# An antibody Fv against a molybdopterin synthase sulfur carrier

The target is the sulfur carrier subunit of bacterial molybdopterin synthase, a small protein of molybdenum cofactor biosynthesis. Its site combines a largely nonpolar surface (Phe9, Ala52, Leu55, Tyr57, Ala71, Ile73), a charged region (Arg7, Arg13, Glu14, Arg18, Asp19) and the tail beginning at Pro74.

Target sequence: MLTVTIRYFAALRESRGRDHETLEVAEGTTAKALYATLFPPGPLGALPVAYAINLTYVSGDTALSDGDELAFIPPVGGG

Starting Fv: VH: QVQLVQSGAELKKPGASVKLSCKASGYTFTEYEMSWVKQATGQGLEWIGEILPAFDVAYYNEKFKGRATLTADKSTSTAYMELRSLRSEDSAVYFCARDEDDVSLDIWGTGTTVTVSS VL: DIQMTQSPSSLSASVGDRVTITCKASDHIDNFLAWYQQKPGQAPRLLISGASTLQTGVPSRFSGSGTGKDYTLTISSLQPEDFATYYCQQNRSDNWTFGGGTKVEIK

In silico complex, binder last:
């Protein structure tokens, strides 16, 4: 199990009811896979979010590491 | 010591644009969001939007969308707000304020007065 | 947008008085509420975050309480330096909104 910190912004923060949280995830979990777990199919799950790890943009296929800070960055203006 | 130093007062005509600056010091600029807040004379506070300097992404109050542009320059630790197509009701003091991660504005600049007179 | 209705809009009080200011949100904000103090010609100062968390350097006579839609700022014993305008602000939604302010004046 890996420990990761998630940062939420805009509509994602509103939906989660918090600006961050710390989660335990399985080894091999990717940024995109974790997003799909937290935001199931629906308006938010369909958003074309960008991913950043430790303040650096990454692809959604990037595997998480222990202690990572993962940000989900929703699209600007209209979604 | 954490400080937000804002640019000086502006006198503008209707229809012009203004670009205000907010220079941050005493903390890591990319680790915090920066909000902009309007206060018209004799009125309360109105949130304009926020810039996320690490990601170069901004989110806006719908009332300002299309007229306000928030940007940041990481190399100078400076946030900017541009407001276009100025009207007399845009006369106000404009504050920048650092967003703490428990979703509050913990450090404020001293404000920049913008006067729009016809 | 979540509207914040702050009351009263102004009040007169004496040093030593207990002062209570309320904010009502148009929707549940789950303690995503901050209180600010502003003196004339100055920027706002954060007093309380998370509805009830007192900021470092803010005197203990200030306190915040409330849940759901209804929130209160209390000054247990008003001091001369507390005559100012107070604002609440919700940050539960992605568009942050402020209350209209409460001016606390000397009487």
């Amino acid at each position: 199990m890996l420990t990761v910190t998630i940062r939420y912004f805009a509509a994602l923060r509103e939906s989660r009811g918090r600006d961050h949280e710390t989660l335990e995830v399985a080894e091999g979990t990717t940024a995109k896979a974790l997003y799909a777990t937290l935001f199931p199919p629906g308006p938010l799950g369909a958003l074309p979010v960008a991913y950043a790890i430790n303040l650096t943009y990454v692809s959604g296929d990037t595997a998480l590491s222990d202690g990572d800070e993962l940000a989900f960055i929703p699209p600007v203006g209209g979604g | 010591q954490v400080q937000l130093v804002q640019s000086g007062a502006e006198l503008k005509k209707p229809g012009a644009s203004v670009k205000l600056s907010c220079k941050a010091s005493g903390y890591t600029f990319t680790e915090y969001e920066m909000s902009w807040v309007k206060q018209a004379t004799g009125q309360g506070l109105e949130w304009i939007g926020e810039i996320l300097p690490a990601f170069d992404v901004a989110y806006y109050n719908e009332k300002f969308k299309g007229r306000a542009t928030l940007t940041a320059d990481k190399s100078t630790s400076t946030a900017y707000m541009e407001l276009r197509s100025l009207r007399s009701e845009d006369s106000a003091v404009y504050f920048c304020a650092r967003d703490e991660d428990d979703v509050s504005l913990d450090i404020w600049g001293t404000g920049t007065t913008v006067t729009v007179s016809s | 947008d979540i509207q914040m209705t702050q009351s009263p809009s102004s009040l007169s009080a004496s040093v030593g008085d207990r002062v209570t200011i309320t904010c009502k949100a148009s929707d549940h904000i789950d303690n995503f509420l901050a209180w600010y103090q502003q003196k004339p010609g100055q920027a706002p100062r954060l007093l309380i975050s998370g509805a009830s968390t007192l900021q470092t350097g803010v005197p203990s006579r200030f306190s915040g309480s409330g849940t759901g839609k209804d929130y209160t700022l209390t000054i247990s014993s008003l001091q001369p330096e507390d005559f100012a305008t107070y604002y609440c602000q919700q940050n539960r939604s992605d568009n942050w909104t402020f209350g209209g302010g409460t001016k606390v004046e000397i009487k």

Antibody residues are marked HC (heavy chain) or LC (light chain) and numbered sequentially along each chain; unmarked residues belong to the target. None of these antibodies has been made or assayed, so all structures and binding effects are predictions. Each candidate is built from, and compared with, the best design so far, called the reference.

## 1. HC V103Q

HC Val103, in CDR-H3, has no persistent contact with the target. With glutamine here, computed binding goes up, and the candidate becomes the reference. HC Gln103 lies against Arg13 and Asp19, while HC Glu50 gains a salt bridge to Arg13 and HC Tyr59 a contact with Phe9. The longer, polar side chain probably suits these charged neighbors.

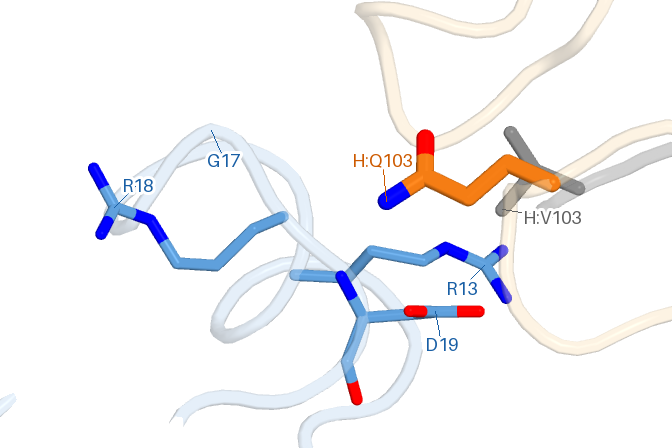
HC V103Q beside Arg13 and Asp19, with the old side chain gray, the new one orange and target residues blue. Each close-up shows one of several predicted models, with close polar atoms joined by dashes; some don't hold up in repeat predictions, and the text doesn't count them.

## 2. HC L52Y and HC F55Y

Both positions are in CDR-H2. HC Leu52 rests on Phe9, while HC Phe55 covers Phe9, Ala52, Leu55, Tyr57, Ala71 and Ile73 and forms a backbone hydrogen bond with Tyr57. The candidate is far inferior by the score and is dropped.

Both tyrosines keep the old contacts, and HC Tyr52 adds a hydrogen bond to Arg13. HC Lys65 also reaches Gly77, but HC Glu33 loses Phe9 and HC Ala54 loses Leu55. The added bulk may disturb neighboring packing.

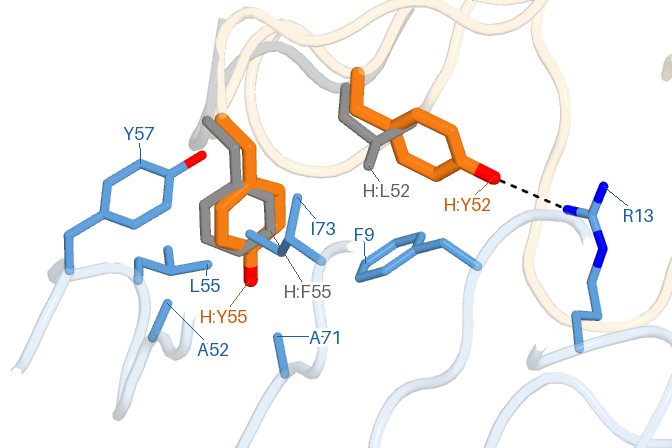
HC L52Y and HC F55Y with Phe9, Arg13, Leu55 and Tyr57.

## 3. HC F55D and HC A58R

HC Phe55 spans the nonpolar surface, whereas HC Ala58 only grazes Val76. Predicted binding is sharply reduced, and neither substitution is kept. No reliable binding mode emerges. Placing a small carboxylate against nonpolar groups is a plausible cause, although the arginine may contribute.

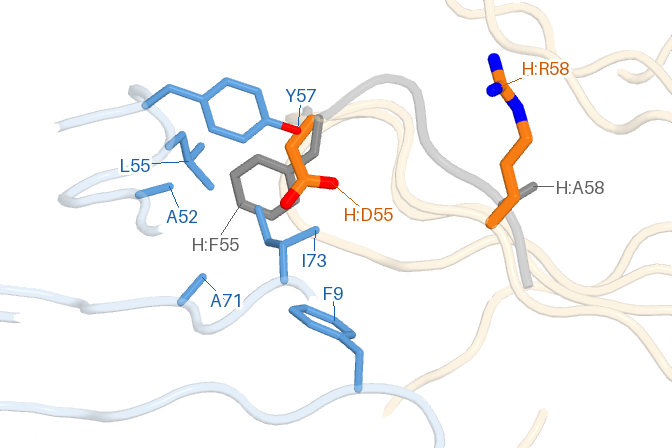
HC F55D and HC A58R overlaid on the earlier design's pose, with Phe9, Leu55, Tyr57 and Ile73.

## 4. HC Y59L

HC Tyr59, in CDR-H2, contacts Phe9, Ala10, Pro74 and Val76 and hydrogen-bonds to the Pro74 backbone. Leucine is predicted to be severely damaging and is rejected. The model cannot place this antibody with confidence. Since leucine offers neither a flat ring nor a hydroxyl, hydrophobicity alone appears insufficient here.

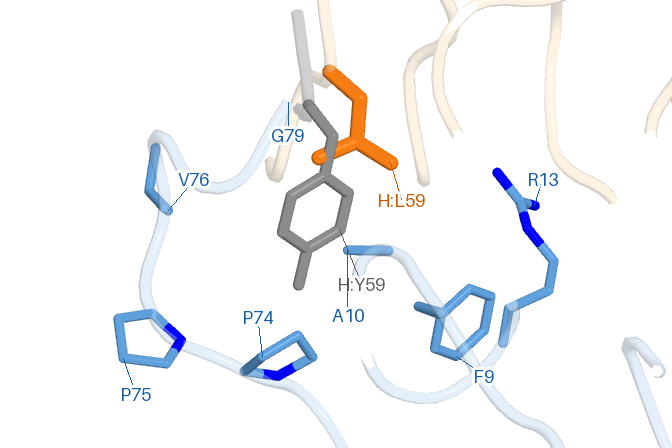
HC Y59L near Phe9, Ala10, Pro74 and Val76.

## 5. HC Q103V and LC D94N

HC Gln103 touches Arg13 and Asp19. LC Asp94, in CDR-L3, contacts Ala10, Ala11 and Glu14, forming a backbone hydrogen bond with Glu14 despite their like charges. Predicted binding is essentially unchanged, so the reference stands.

HC Val103 only brushes Asp19, and HC Asp101 loses its salt bridge to Arg7. LC Asn94 retains Ala10 and the backbone bond. Relief of charge repulsion may offset the loss of the glutamine.

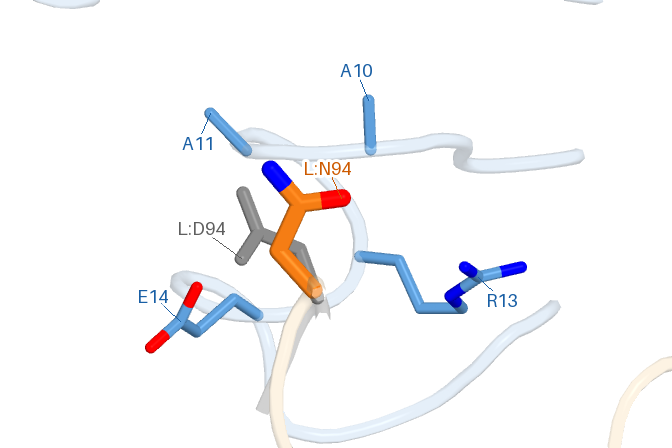
LC D94N beside Ala10, Ala11, Arg13 and Glu14.

## 6. HC L52Y

The leucine resting on Phe9 is now replaced on its own. The result is a much poorer predicted binder, and leucine stays. HC Tyr52 still meets Phe9, but HC Ala54 again loses Leu55. This substitution could therefore account for candidate 2 by itself, perhaps because the ring shifts CDR-H2.

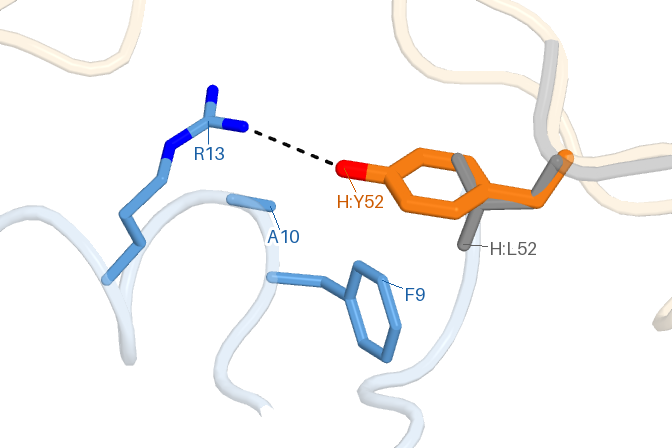
HC L52Y with Phe9, Ala10 and Arg13.

## 7. HC F55Y and LC S93A

HC Phe55 occupies the nonpolar surface, and LC Ser93, in CDR-L3, makes marginal contact with Glu14. The pair is predicted to be advantageous and enters the reference.

HC Tyr55 preserves the phenylalanine's contacts, LC Ala93 remains peripheral, and LC Asp94 gains a salt bridge to Arg13. That bridge may help, but neither substitution can be credited separately. Tyrosine evidently fits at HC 55 when HC Leu52 is retained.

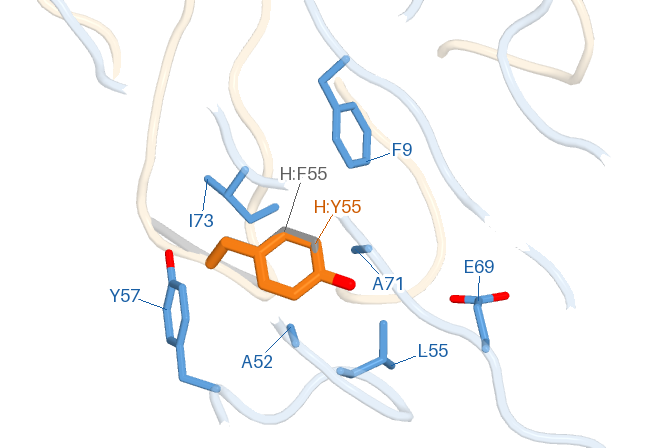
HC F55Y among Phe9, Ala52, Leu55, Tyr57, Ala71 and Ile73.

## 8. LC N91S and LC W96F

In CDR-L3, LC Asn91 has no lasting target contact, and LC Trp96 now only skims Arg13. Predicted binding is improved, and both substitutions are carried forward.

LC Ser91 stays clear of the target, while LC Phe96 packs against Arg13. HC Gln103 trades packing for a hydrogen bond with Asp19, and LC Asp94 loses its new salt bridge. The smaller side chains may together let the loops settle around the arginine.

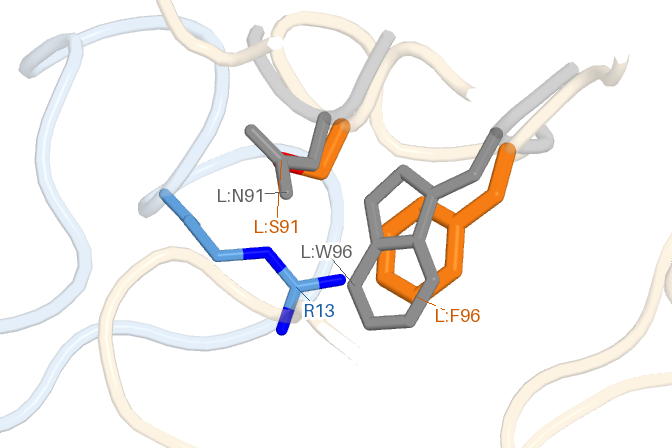
LC W96F and LC N91S with Arg13.

## 9. LC A93L and LC F96M

LC Ala93 lies at the edge of Glu14, and LC Phe96 lies against Arg13. The pair is predicted to be tolerated, without gain, and is not adopted.

LC Leu93 contacts Glu14 and forms a backbone hydrogen bond with Arg13, and LC Asp94 no longer brings its charge close to Glu14. However, LC Met96 disengages, and HC Gln103 loses its bond to Asp19. These effects may cancel.

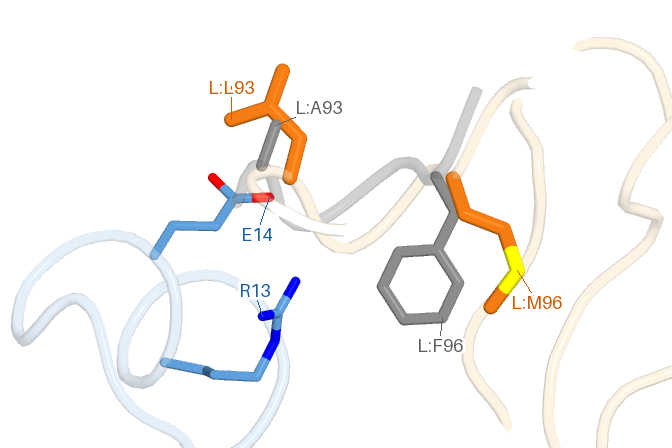
LC A93L and LC F96M near Arg13 and Glu14.

## 10. HC T30I and LC F32Y

HC Thr30, in CDR-H1, scarcely reaches Leu55. LC Phe32, in CDR-L1, lies on Gly17 and Arg18. This candidate is superior by the score and becomes the reference.

HC Ile30 packs against Leu55, while LC Tyr32 keeps the ring contacts and adds a hydrogen bond to the Gly17 backbone. Either could explain the gain, since each matches its partner's chemistry.

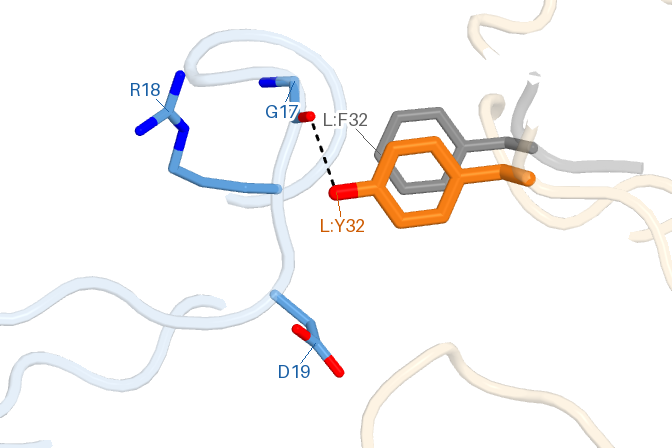
LC F32Y beside Gly17, Arg18 and Asp19.

## 11. HC Y59P and LC R92K

HC Tyr59 contacts Ala10, Pro74 and Val76 and bonds to the Pro74 backbone. LC Arg92, in CDR-L3, hydrogen-bonds to the Glu14 backbone. Computed binding goes down steeply, and the pair is discarded.

HC Pro59 keeps only Ala10 and Val76, and LC Lys92 merely grazes Glu14 and Gly17. HC Asp101 also loses Arg7, LC Tyr32 loses Arg18, and LC Asp94 no longer packs against Glu14. Removing both hydrogen bonds probably loosens the interface; candidate 4 suggests that losing the tyrosine could suffice.

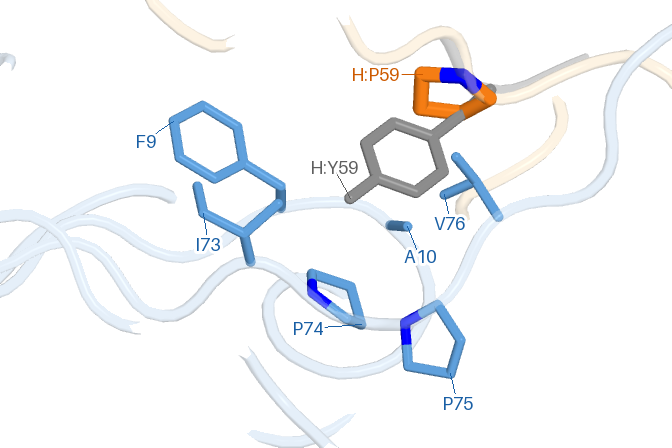
HC Y59P with Ala10, Pro74 and Val76.

## 12. HC Y55W and LC A93I

HC Tyr55 covers the nonpolar surface, while LC Ala93 has only slight contact with Glu14. The combination is predicted to be highly damaging and is set aside. No dependable docked structure results. The indole may be too large for this position, though a β-branched isoleucine could also distort CDR-L3.

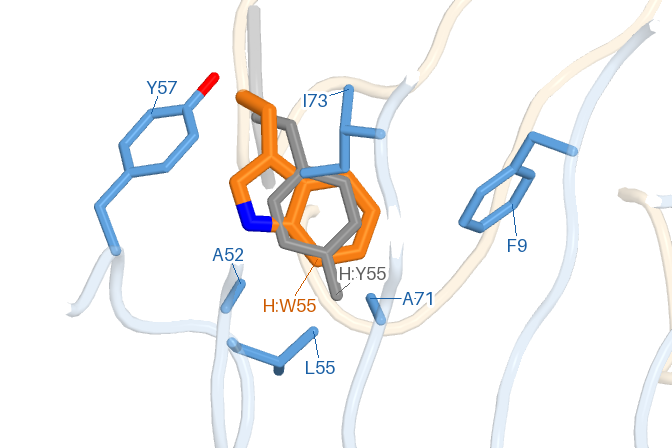
HC Y55W with Phe9, Leu55, Tyr57 and Ile73.

## 13. HC E31K

HC Glu31, in CDR-H1, only brushes Leu55. Reversing its charge leaves predicted binding about the same, and glutamate is retained. HC Lys31 is equally peripheral, and with no charged partner in contact, the sign probably matters little.

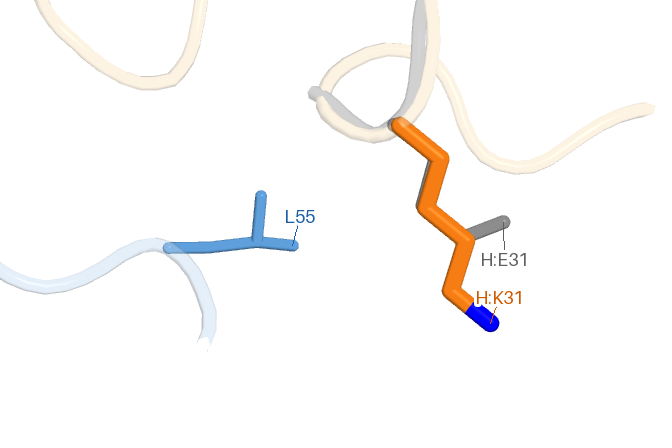
HC E31K near Leu55.

## 14. HC Q103L and LC D94M

HC Gln103 packs against Arg13 and hydrogen-bonds to both Arg13 and Asp19. LC Asp94 contacts Ala10 and Glu14, with its backbone bond to the latter. The candidate is a far poorer predicted binder, so the reference is kept.

HC Leu103 touches both partners but cannot form the glutamine's hydrogen bonds. LC Met94 retains Ala10 and the backbone bond, and LC Arg92 gains contact with Gly17. Nonpolar side chains probably compensate poorly for displacing water from this charged region.

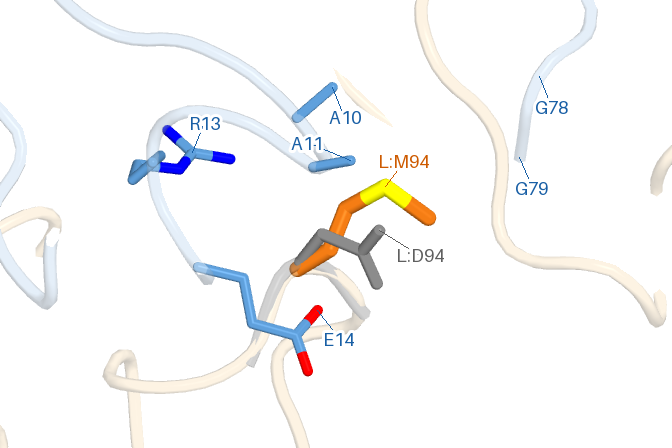
LC D94M beside Ala10, Arg13 and Glu14.

## 15. HC L105F

HC Leu105, in CDR-H3, makes no sustained target contact. Phenylalanine is predicted to be tolerated but brings no benefit, and it is not carried forward. It also stays away from the target, which likely explains the neutral result.

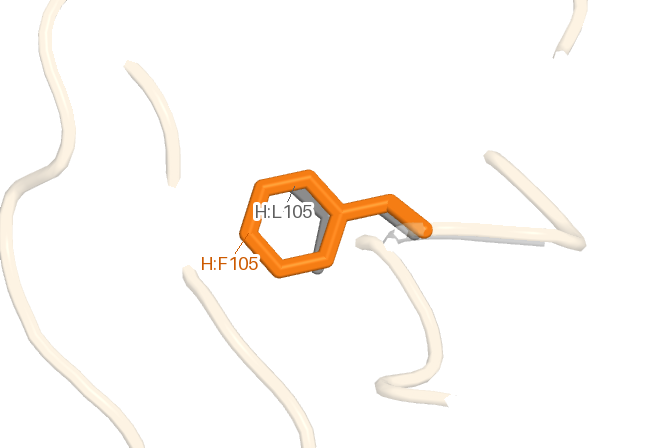
HC L105F, with no target residue close enough to be drawn.

## The final design and the site's preferences

Candidate 10 is the best overall, carrying HC T30I, F55Y and V103Q with LC F32Y, N91S, S93A and W96F. Its predicted binding is greatly improved over the start, and its interface is modelled with confidence.

Final Fv: VH: QVQLVQSGAELKKPGASVKLSCKASGYTFIEYEMSWVKQATGQGLEWIGEILPAYDVAYYNEKFKGRATLTADKSTSTAYMELRSLRSEDSAVYFCARDEDDQSLDIWGTGTTVTVSS VL: DIQMTQSPSSLSASVGDRVTITCKASDHIDNYLAWYQQKPGQAPRLLISGASTLQTGVPSRFSGSGTGKDYTLTISSLQPEDFATYYCQQSRADNFTFGGGTKVEIK

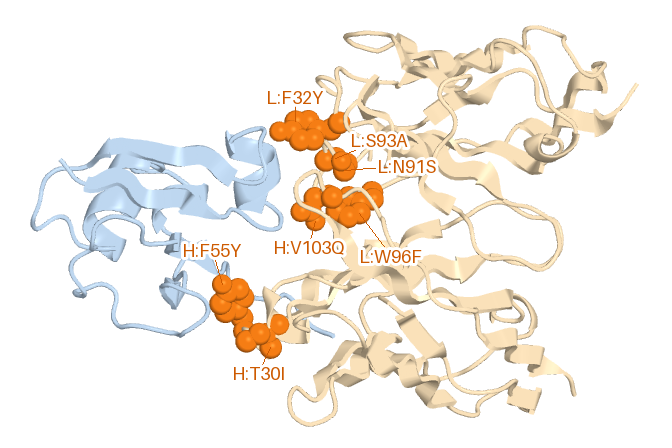
The final complex, with the target pale blue, the antibody pale orange and side chains that differ from the start as orange spheres.

On the nonpolar surface, the predictions favor tyrosine or phenylalanine at HC 55, leucine at HC 52 against Phe9, and tyrosine at HC 59, which combines packing with a hydrogen bond to the Pro74 backbone. Isoleucine at HC 30 appears to suit Leu55.

In the charged region, they favor hydrogen bonding, especially from HC Gln103 to Arg13 and Asp19. The preferred design also pairs HC Glu50 with Arg13 and HC Asp101 with Arg7, sets LC Phe96 against Arg13, and uses LC Tyr32 and LC Arg92 to reach the backbones of Gly17 and Glu14.

The predictions most clearly disfavor tyrosine at HC 52 and loss of the tyrosine at HC 59. Evidence from paired substitutions also argues against aspartate or tryptophan at HC 55, and against making HC 103 and LC 94 both nonpolar.